The target is a putative phosphatase from Owenweeksia hongkongensis.

Target sequence: MDIKLAVLDMAGTTVRDNKEVENCFAESLVQAGLQISEERILAVQGWSKYFVFETLWAEVIGKDHPDYRKRVDENYALFKQILENHYKKHPAQPQPFAEETFQWLREKGVKIALTTGFYREITDVILAQLGWNKGLDDNHLANGQGIINCSLCSDDVENGRPAPDMIFLAMKKLGINDVKQVLKIGDTPSDLEAGKAAGAGVNLGILNGTHTKAQLQAIENTDLIEDLRGIKNYINNEVIV

Starting minibinder: NDREEFREFARKVGEIQIRHELEEIRRIAREGGSPANRAKIARIARNLLEMLRYLSRNYGLFNV

Here is the predicted structure of the unmutated complex.
């Protein structure tokens, strides 16, 4: 069955991430007065950051603590501020072969959805810095020729990764009704779990992102590829002219 | 509303997925009952059950 939709993660997959997202997150924890082990930080990678702060503060002071919600909200605000300041100083850069891959997918008639665990405001900043928002409307959907066909972020769904919800939403918005026509790719275990949960026809992990081969091998997948060029091995559609 | 439209879409996708996985189970079963083929069918069945439980809990497909 031919692939009609590619669902690509951003940080660590299409957007370069040299631990800057992890570092922004860790800095926010320090500023909020949390001491969280490196092992625990790794375990929550790829989750919605608001949910991570809810989880961590519940572990430290309990959900019944009168300051619980305040601590969560303040920590999330710190994280957002640190992250926004980071991209202001260090504009986003594409991962190797990302833009070449977008062009190739368009030539194959494959629709492109970018997904992220980030909130909408920073997602839009990153897209603008890369020029990938060209052709997107106010609903983050291409109406004609664009670099990508849609942008989805954590704000757009009730359940972020590892749930399949962003994959299903991309399918709905782009008119794809069959998960076997979907290729999912990301660099985290939560990406692979989302693709598995959706039943995606092709579920890829990428090795030039933020997680090791061993970490990604623990999750059922179609393949682990070295970089985005490996997508071509799983798409055999005729060229669209 | 948007939430209900999304839920209906998720149900439709789930139904298509169920059909594909059952067809794949039937195809493997025709190849014979080798240990490798039984393991493949068990994996497909587990993944299908996980998907159905997720859809039921989150999109109201079944009350299970």

Nothing here is measured in the lab: all structures and outcomes come from computer prediction.

## Design 1: E5->A

E5, on the binder's first helix, only grazes the target's K172. With E5->A, predicted binding stays about level, so the starting minibinder remains the parent sequence, the best so far and the base for the next replacement. Alanine makes the same faint contact, which suggests that the glutamate's charge contributes little in this setting.

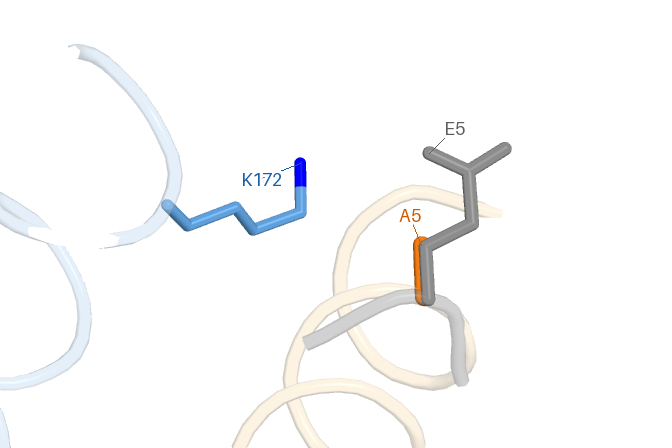
E5->A beside the target's K172, with the old side chain in gray, the new one in orange and target residues in blue. Dashes in these pictures mark polar contacts in a single prediction; the discussion ignores those that don't recur across predictions.

## Design 2: V13->W + H20->E

On helix 1, V13 rests against the target's F168 and M171, while H20 hydrogen-bonds to the target's D178 and leans on K180. The pair underperforms badly in silico and is dropped. No reliable bound arrangement emerges. Tryptophan may be too bulky for the valine's space, and glutamate may be repelled by D178, but either could account for the loss.

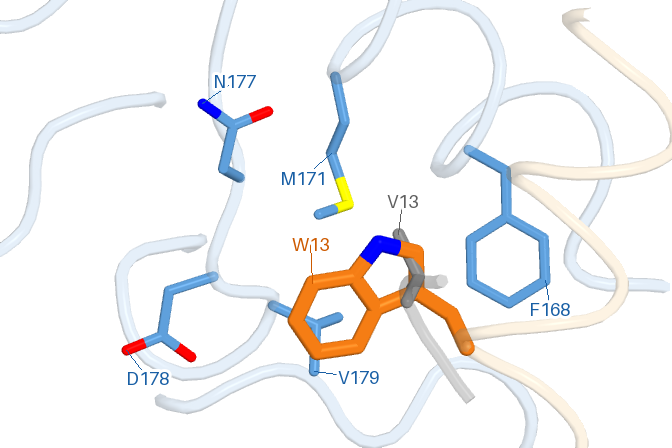
V13->W with the target's F168, M171, N177, D178 and V179.

## Design 3: F9->D

The binder's F9 lies against F168, M171 and K172 on a target helix. F9->D alone gives a far poorer predicted binder, which cannot be placed on the target with confidence. The likely reason is that aspartate removes a broad nonpolar contact and puts a charge, costly to strip of water, beside hydrophobic side chains. F9 stays.

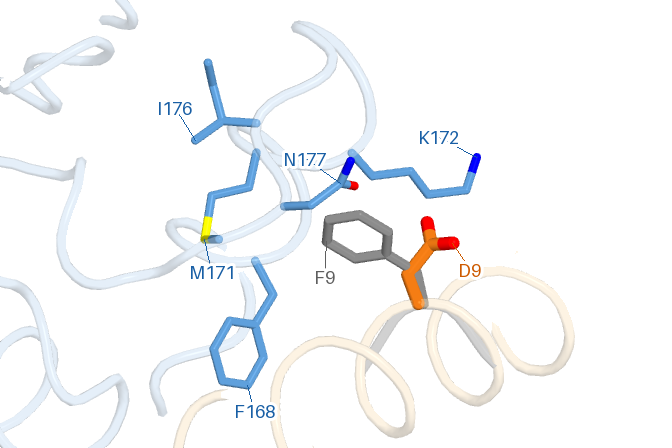
F9->D laid onto the parent's pose, near the target's F168, M171 and K172.

## Design 4: F9->L + Y54->F

F9, the ring against the target's F168, M171 and K172, changes together with Y54 on helix 2, which touches the target's P164 and hydrogen-bonds to D165. In silico, the design falls far below the parent sequence, and its placement is uncertain. Both replacements are conservative, yet leucine lacks the flat aromatic face and phenylalanine lacks the hydrogen-bonding hydroxyl. Either omission could matter.

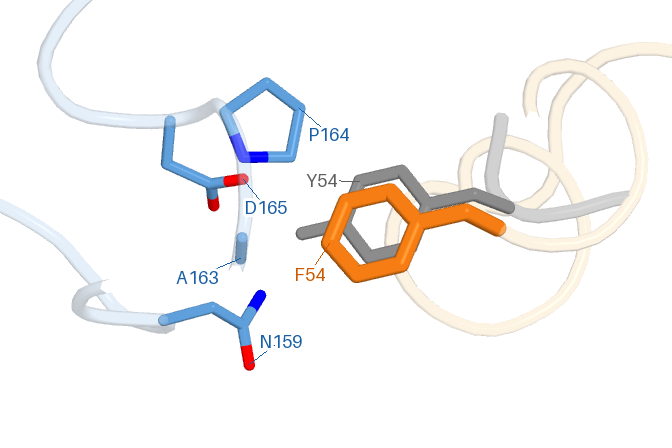
Y54->F laid onto the parent's pose, with the target's N159, A163, P164 and D165.

## Design 5: Y54->K + L55->P

These are neighbors on helix 2: Y54 meets the target's P164 and D165, and L55 just brushes its F168. The result is a much poorer predicted binder with no dependable pose, and it is set aside. Proline has no backbone NH for helical hydrogen bonding and may distort the helix, so the effect of lysine cannot be read separately.

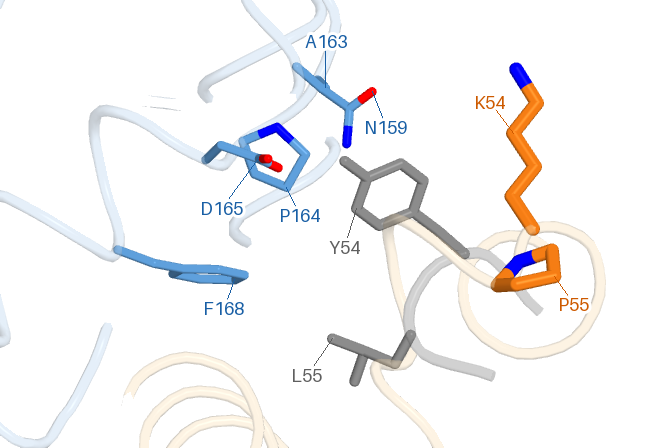
Y54->K + L55->P near the target's P164, D165 and F168.

## Design 6: N47->R

N47, on helix 2, hydrogen-bonds to E220 in a target loop. N47->R performs about like the parent sequence in silico and is not adopted. The arginine forms a salt bridge with E220, but the binder's R43 loses its own bridge and packing there, and F9 loses its packing against the target's F168. The new contact plausibly just offsets those given up.

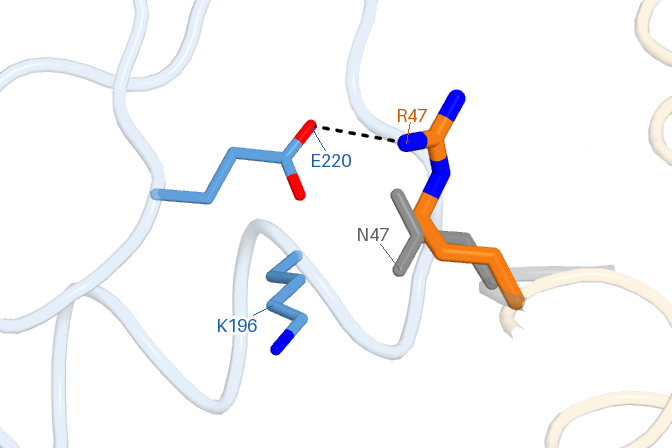
N47->R with the target's K196 and E220.

## Design 7: N47->S

The same asparagine, partner of the target's E220, now becomes serine. Predicted binding is essentially unchanged, and the parent sequence stands. Serine gives up the hydrogen bond and only skims the target's K196, while the binder's M51 settles against the target's F168. With both a long and a short replacement tolerated, position 47 looks permissive.

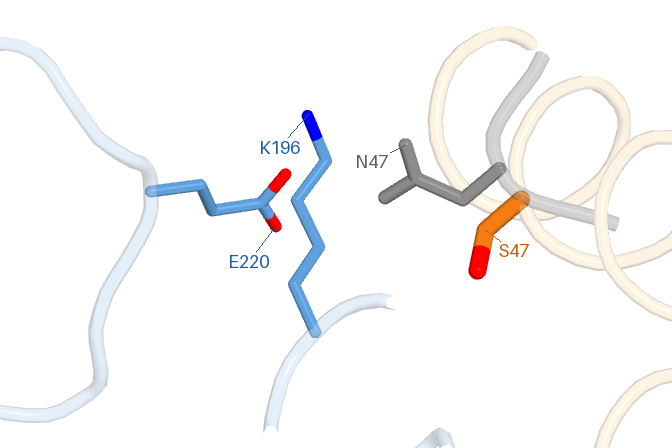
N47->S with the target's K196 and E220.

## Design 8: F9->N + Y54->W

In the parent sequence, F9 covers the target's F168, M171 and K172, and Y54 engages its P164 and D165. This combination underperforms by a wide margin in silico, leaving no trustworthy contacts to inspect. Asparagine is probably too small and polar for the patch under F9, and tryptophan cannot reproduce the geometry of a tyrosine hydroxyl. Neither is kept.

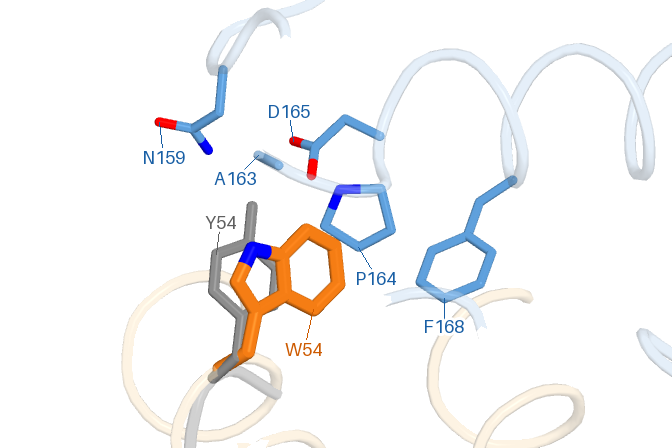
Y54->W laid onto the parent's pose, near the target's P164, D165 and F168.

## Design 9: F9->N + K12->E

Asparagine again replaces the ring facing the target's F168, M171 and K172, this time alongside a change at K12, which lightly touches the target's N177. A far poorer predicted binder results, without a convincing docked position. Loss of the ring would fit every other F9 variant, although the charge reversal at position 12 may add to the damage.

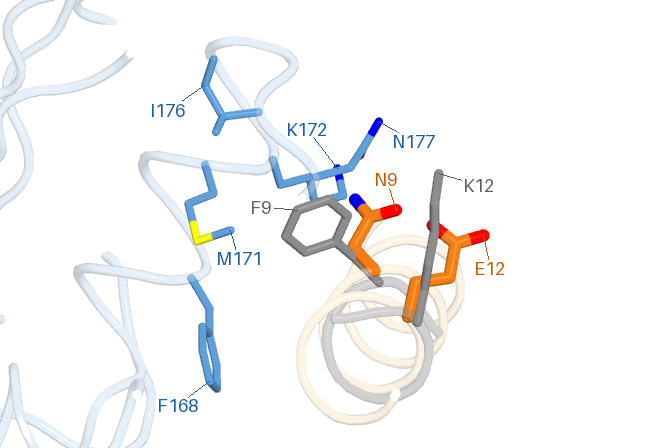
F9->N + K12->E laid onto the parent's pose, with the target's F168, M171, K172 and N177.

## Design 10: Y54->L + Y59->K

Both binder tyrosines hydrogen-bond to the target's D165, and Y54 also rests on its P164. The design heavily underperforms the parent sequence in silico, and no clear binding mode is found. Removing both hydroxyls probably leaves D165 without well-placed partners. Lysine could in principle pair with an aspartate, but offering an opposite charge is not enough here.

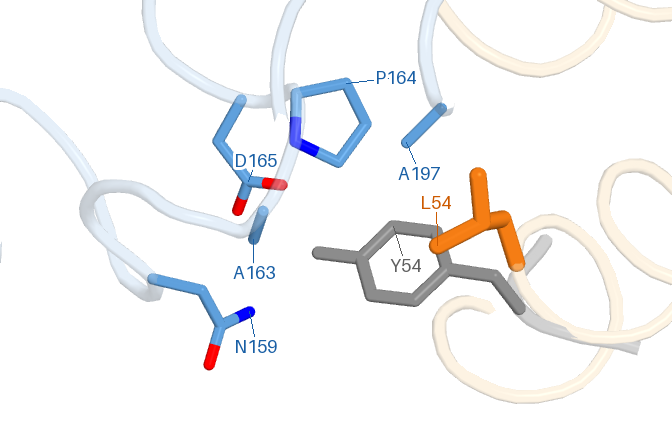
Y54->L with the target's N159, A163, P164, D165 and A197.

## Design 11: E5->I

This replacement returns to E5 and its glancing contact with the target's K172. E5->I outperforms in silico and becomes the parent sequence. Isoleucine packs against K172, and elsewhere the binder's Y54 gains a hydrogen bond to the target's N159. Lysine has a long hydrocarbon stem beneath its charge, and isoleucine probably exploits that surface, whereas the alanine of design 1 is too short to do so.

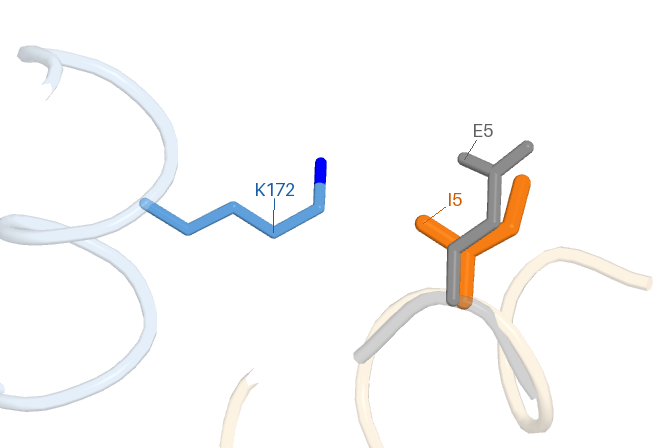
E5->I beside the target's K172.

## Design 12: E21->D + Y54->F

The binder's E21 forms a salt bridge with the target's K180. Y54 now hydrogen-bonds to the target's N159 and D165 and lies along A163, P164 and D165. Changing both makes a much poorer predicted binder whose pose is unresolved. Aspartate may be too short to reach K180. This is also the second large loss involving Y54->F, which casts suspicion on the missing hydroxyl, though neither design isolates it.

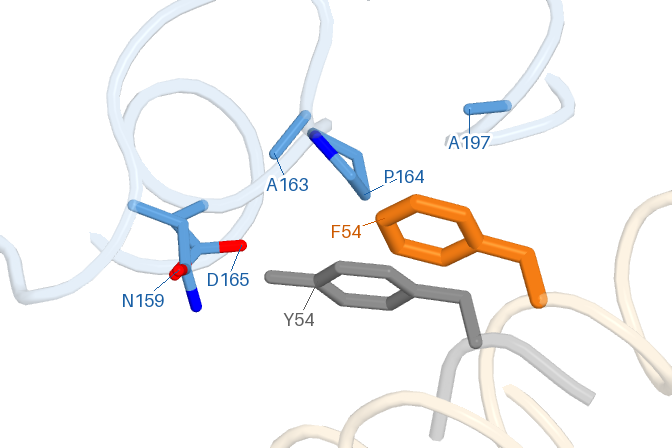
Y54->F among the target's N159, A163, P164, D165 and A197.

## Design 13: K40->R + M51->L

On helix 2, K40 has no consistent contact with the target, and M51 scarcely reaches the target's A197. Together the replacements yield a better predicted binder, and both are carried forward. R40 still finds no steady partner, while L51 packs against the target's F168, joining the binder's hydrophobic residues around that ring. This is the more visible explanation, but the two changes are not tested apart, so a contribution from arginine remains possible.

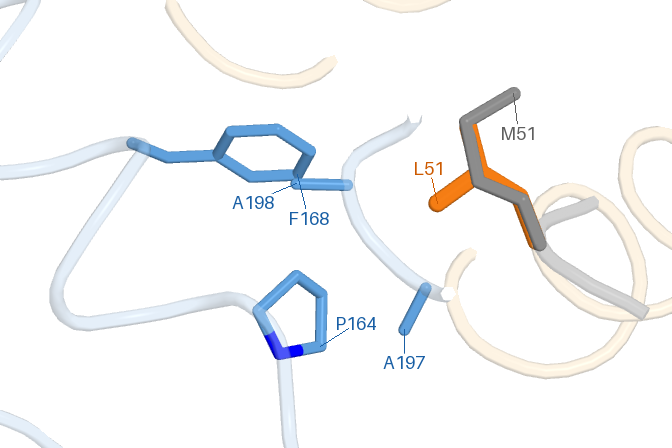
M51->L with the target's P164, F168, A197 and A198.

## Design 14: K12->Y

In the current parent sequence, K12 lies against N177 in a target loop. K12->Y underperforms sharply in silico, so lysine stays. Tyrosine packs against the same residue, and the contacts do not explain the drop. The lysine's charge or flexibility may matter, but that is conjecture.

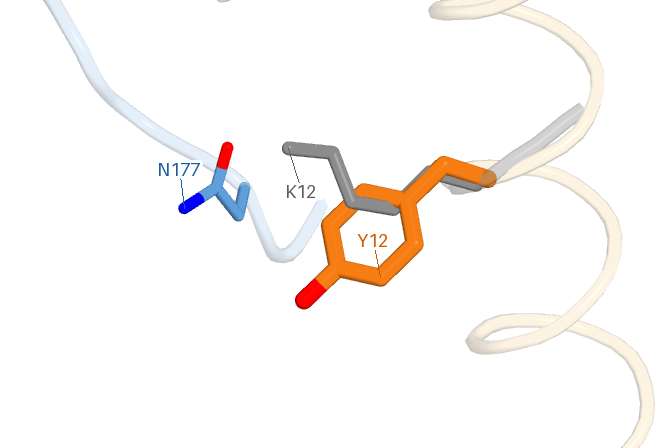
K12->Y beside the target's N177.

## Design 15: I16->Y

One helical turn along, the binder's I16 sits against the target's N177 and D178. With tyrosine there, the design is a far poorer predicted binder and is discarded. Y16 keeps the contact with N177 but loses the one with D178. A compact, branched side chain may fit this loop better than a long, rigid ring does.

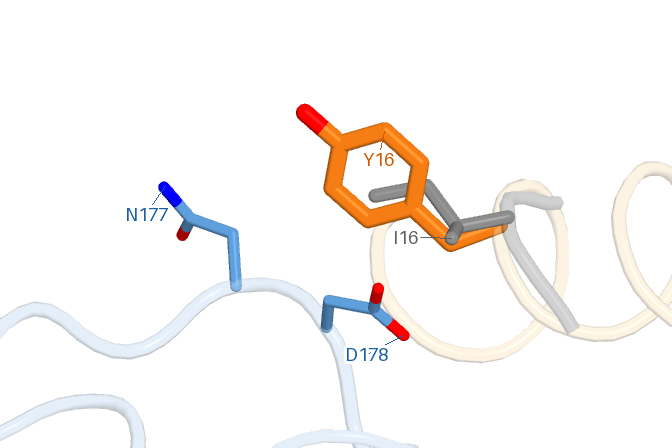
I16->Y with the target's N177 and D178.

## Design 16: I5->E + Q17->Y

I5, packed against the target's K172, reverts to glutamate. Q17, further along helix 1, has only marginal contact with the target's V179, K180, A198 and G199. The pair outperforms the parent sequence in silico and takes its place.

E5 now forms a salt bridge with K172, and Y17 lies against V179, K180 and G199. The ring plausibly covers loop surface that glutamine only skims. Since isoleucine beats glutamate in design 11, it is tempting to credit the tyrosine, but the salt bridge is also new and no design separates the two.

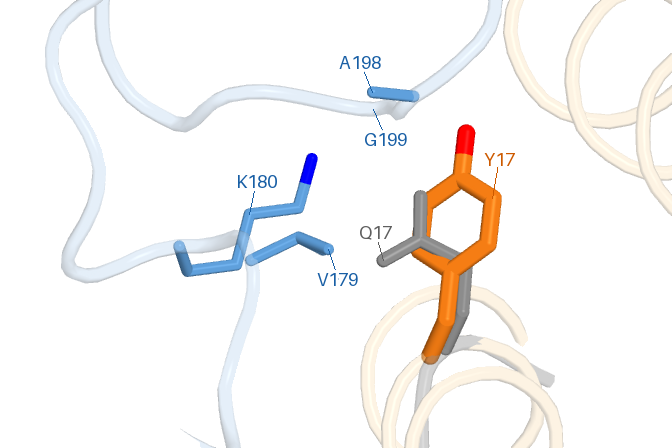
Q17->Y with the target's V179, K180, A198 and G199.

## Design 17: R3->K + A10->S

Near the start of helix 1, R3 both packs against the target's E158 and forms a salt bridge with it, while A10 is at the fringe of the target's F168. This design underperforms greatly in silico and is not kept. K3 retains the bridge without the packing, S10 remains marginal, and the binder's K12 loses its packing against the target's N177. Arginine's broad, flat tip may be needed, or serine, more polar and less helix-favoring than alanine, may be unwelcome beside F168.

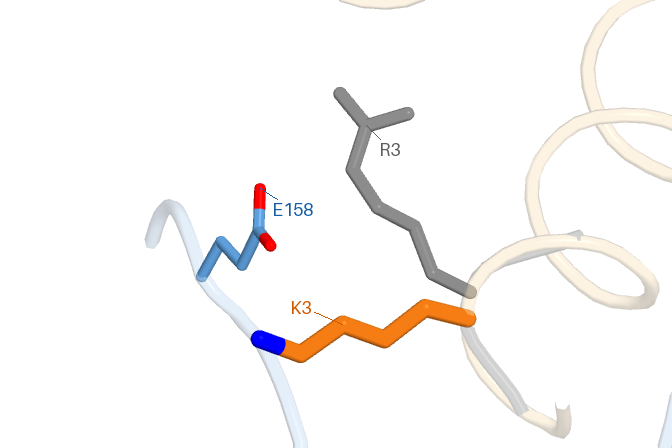
R3->K beside the target's E158.

## The overall best design

Design 16 is the best, and a far better predicted binder than the start. It carries Q17->Y + K40->R + M51->L, with position 5 back at glutamate, and its interface is predicted with confidence.

Final sequence: NDREEFREFARKVGEIYIRHELEEIRRIAREGGSPANRARIARIARNLLELLRYLSRNYGLFNV

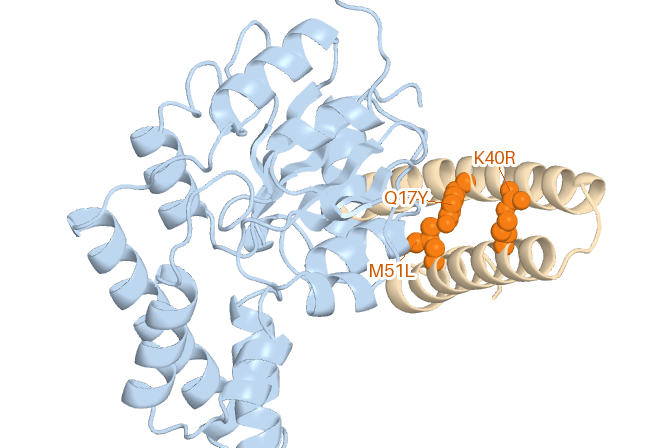
The final complex, with the target in pale blue, the binder in pale orange and side chains that differ from the start as orange spheres.

## What this target wants from a binder

The predictions favor a hydrophobic center around the target's F168 and M171, supplied by the binder's F6, F9, V13 and L51. F9 has the most direct support, while F6 is never varied and is included for its contacts alone.

Beside that center, they favor tyrosines at binder positions 54 and 59, hydrogen-bonded to the target's D165. Every design that replaces Y54 is a much poorer predicted binder, though always with a second replacement present. Along the target's N177 to K180 loop, the preferred binder residues are K12, a compact I16, an aromatic Y17, a hydrogen-bonding H20 and an acidic E21.

At the edges, the binder's R3 and R43 pair with the target's E158 and E220. Binder position 5 can meet the target's K172 through either nonpolar packing or a salt bridge, and position 47 tolerates both arginine and serine.

The predictions argue against aspartate at binder position 9 and tyrosine at 12 or 16. On the weaker evidence of paired replacements, they also discourage extra bulk at 13, proline in helix 2, and seemingly mild swaps that shorten a side chain or remove a hydroxyl at an established polar contact.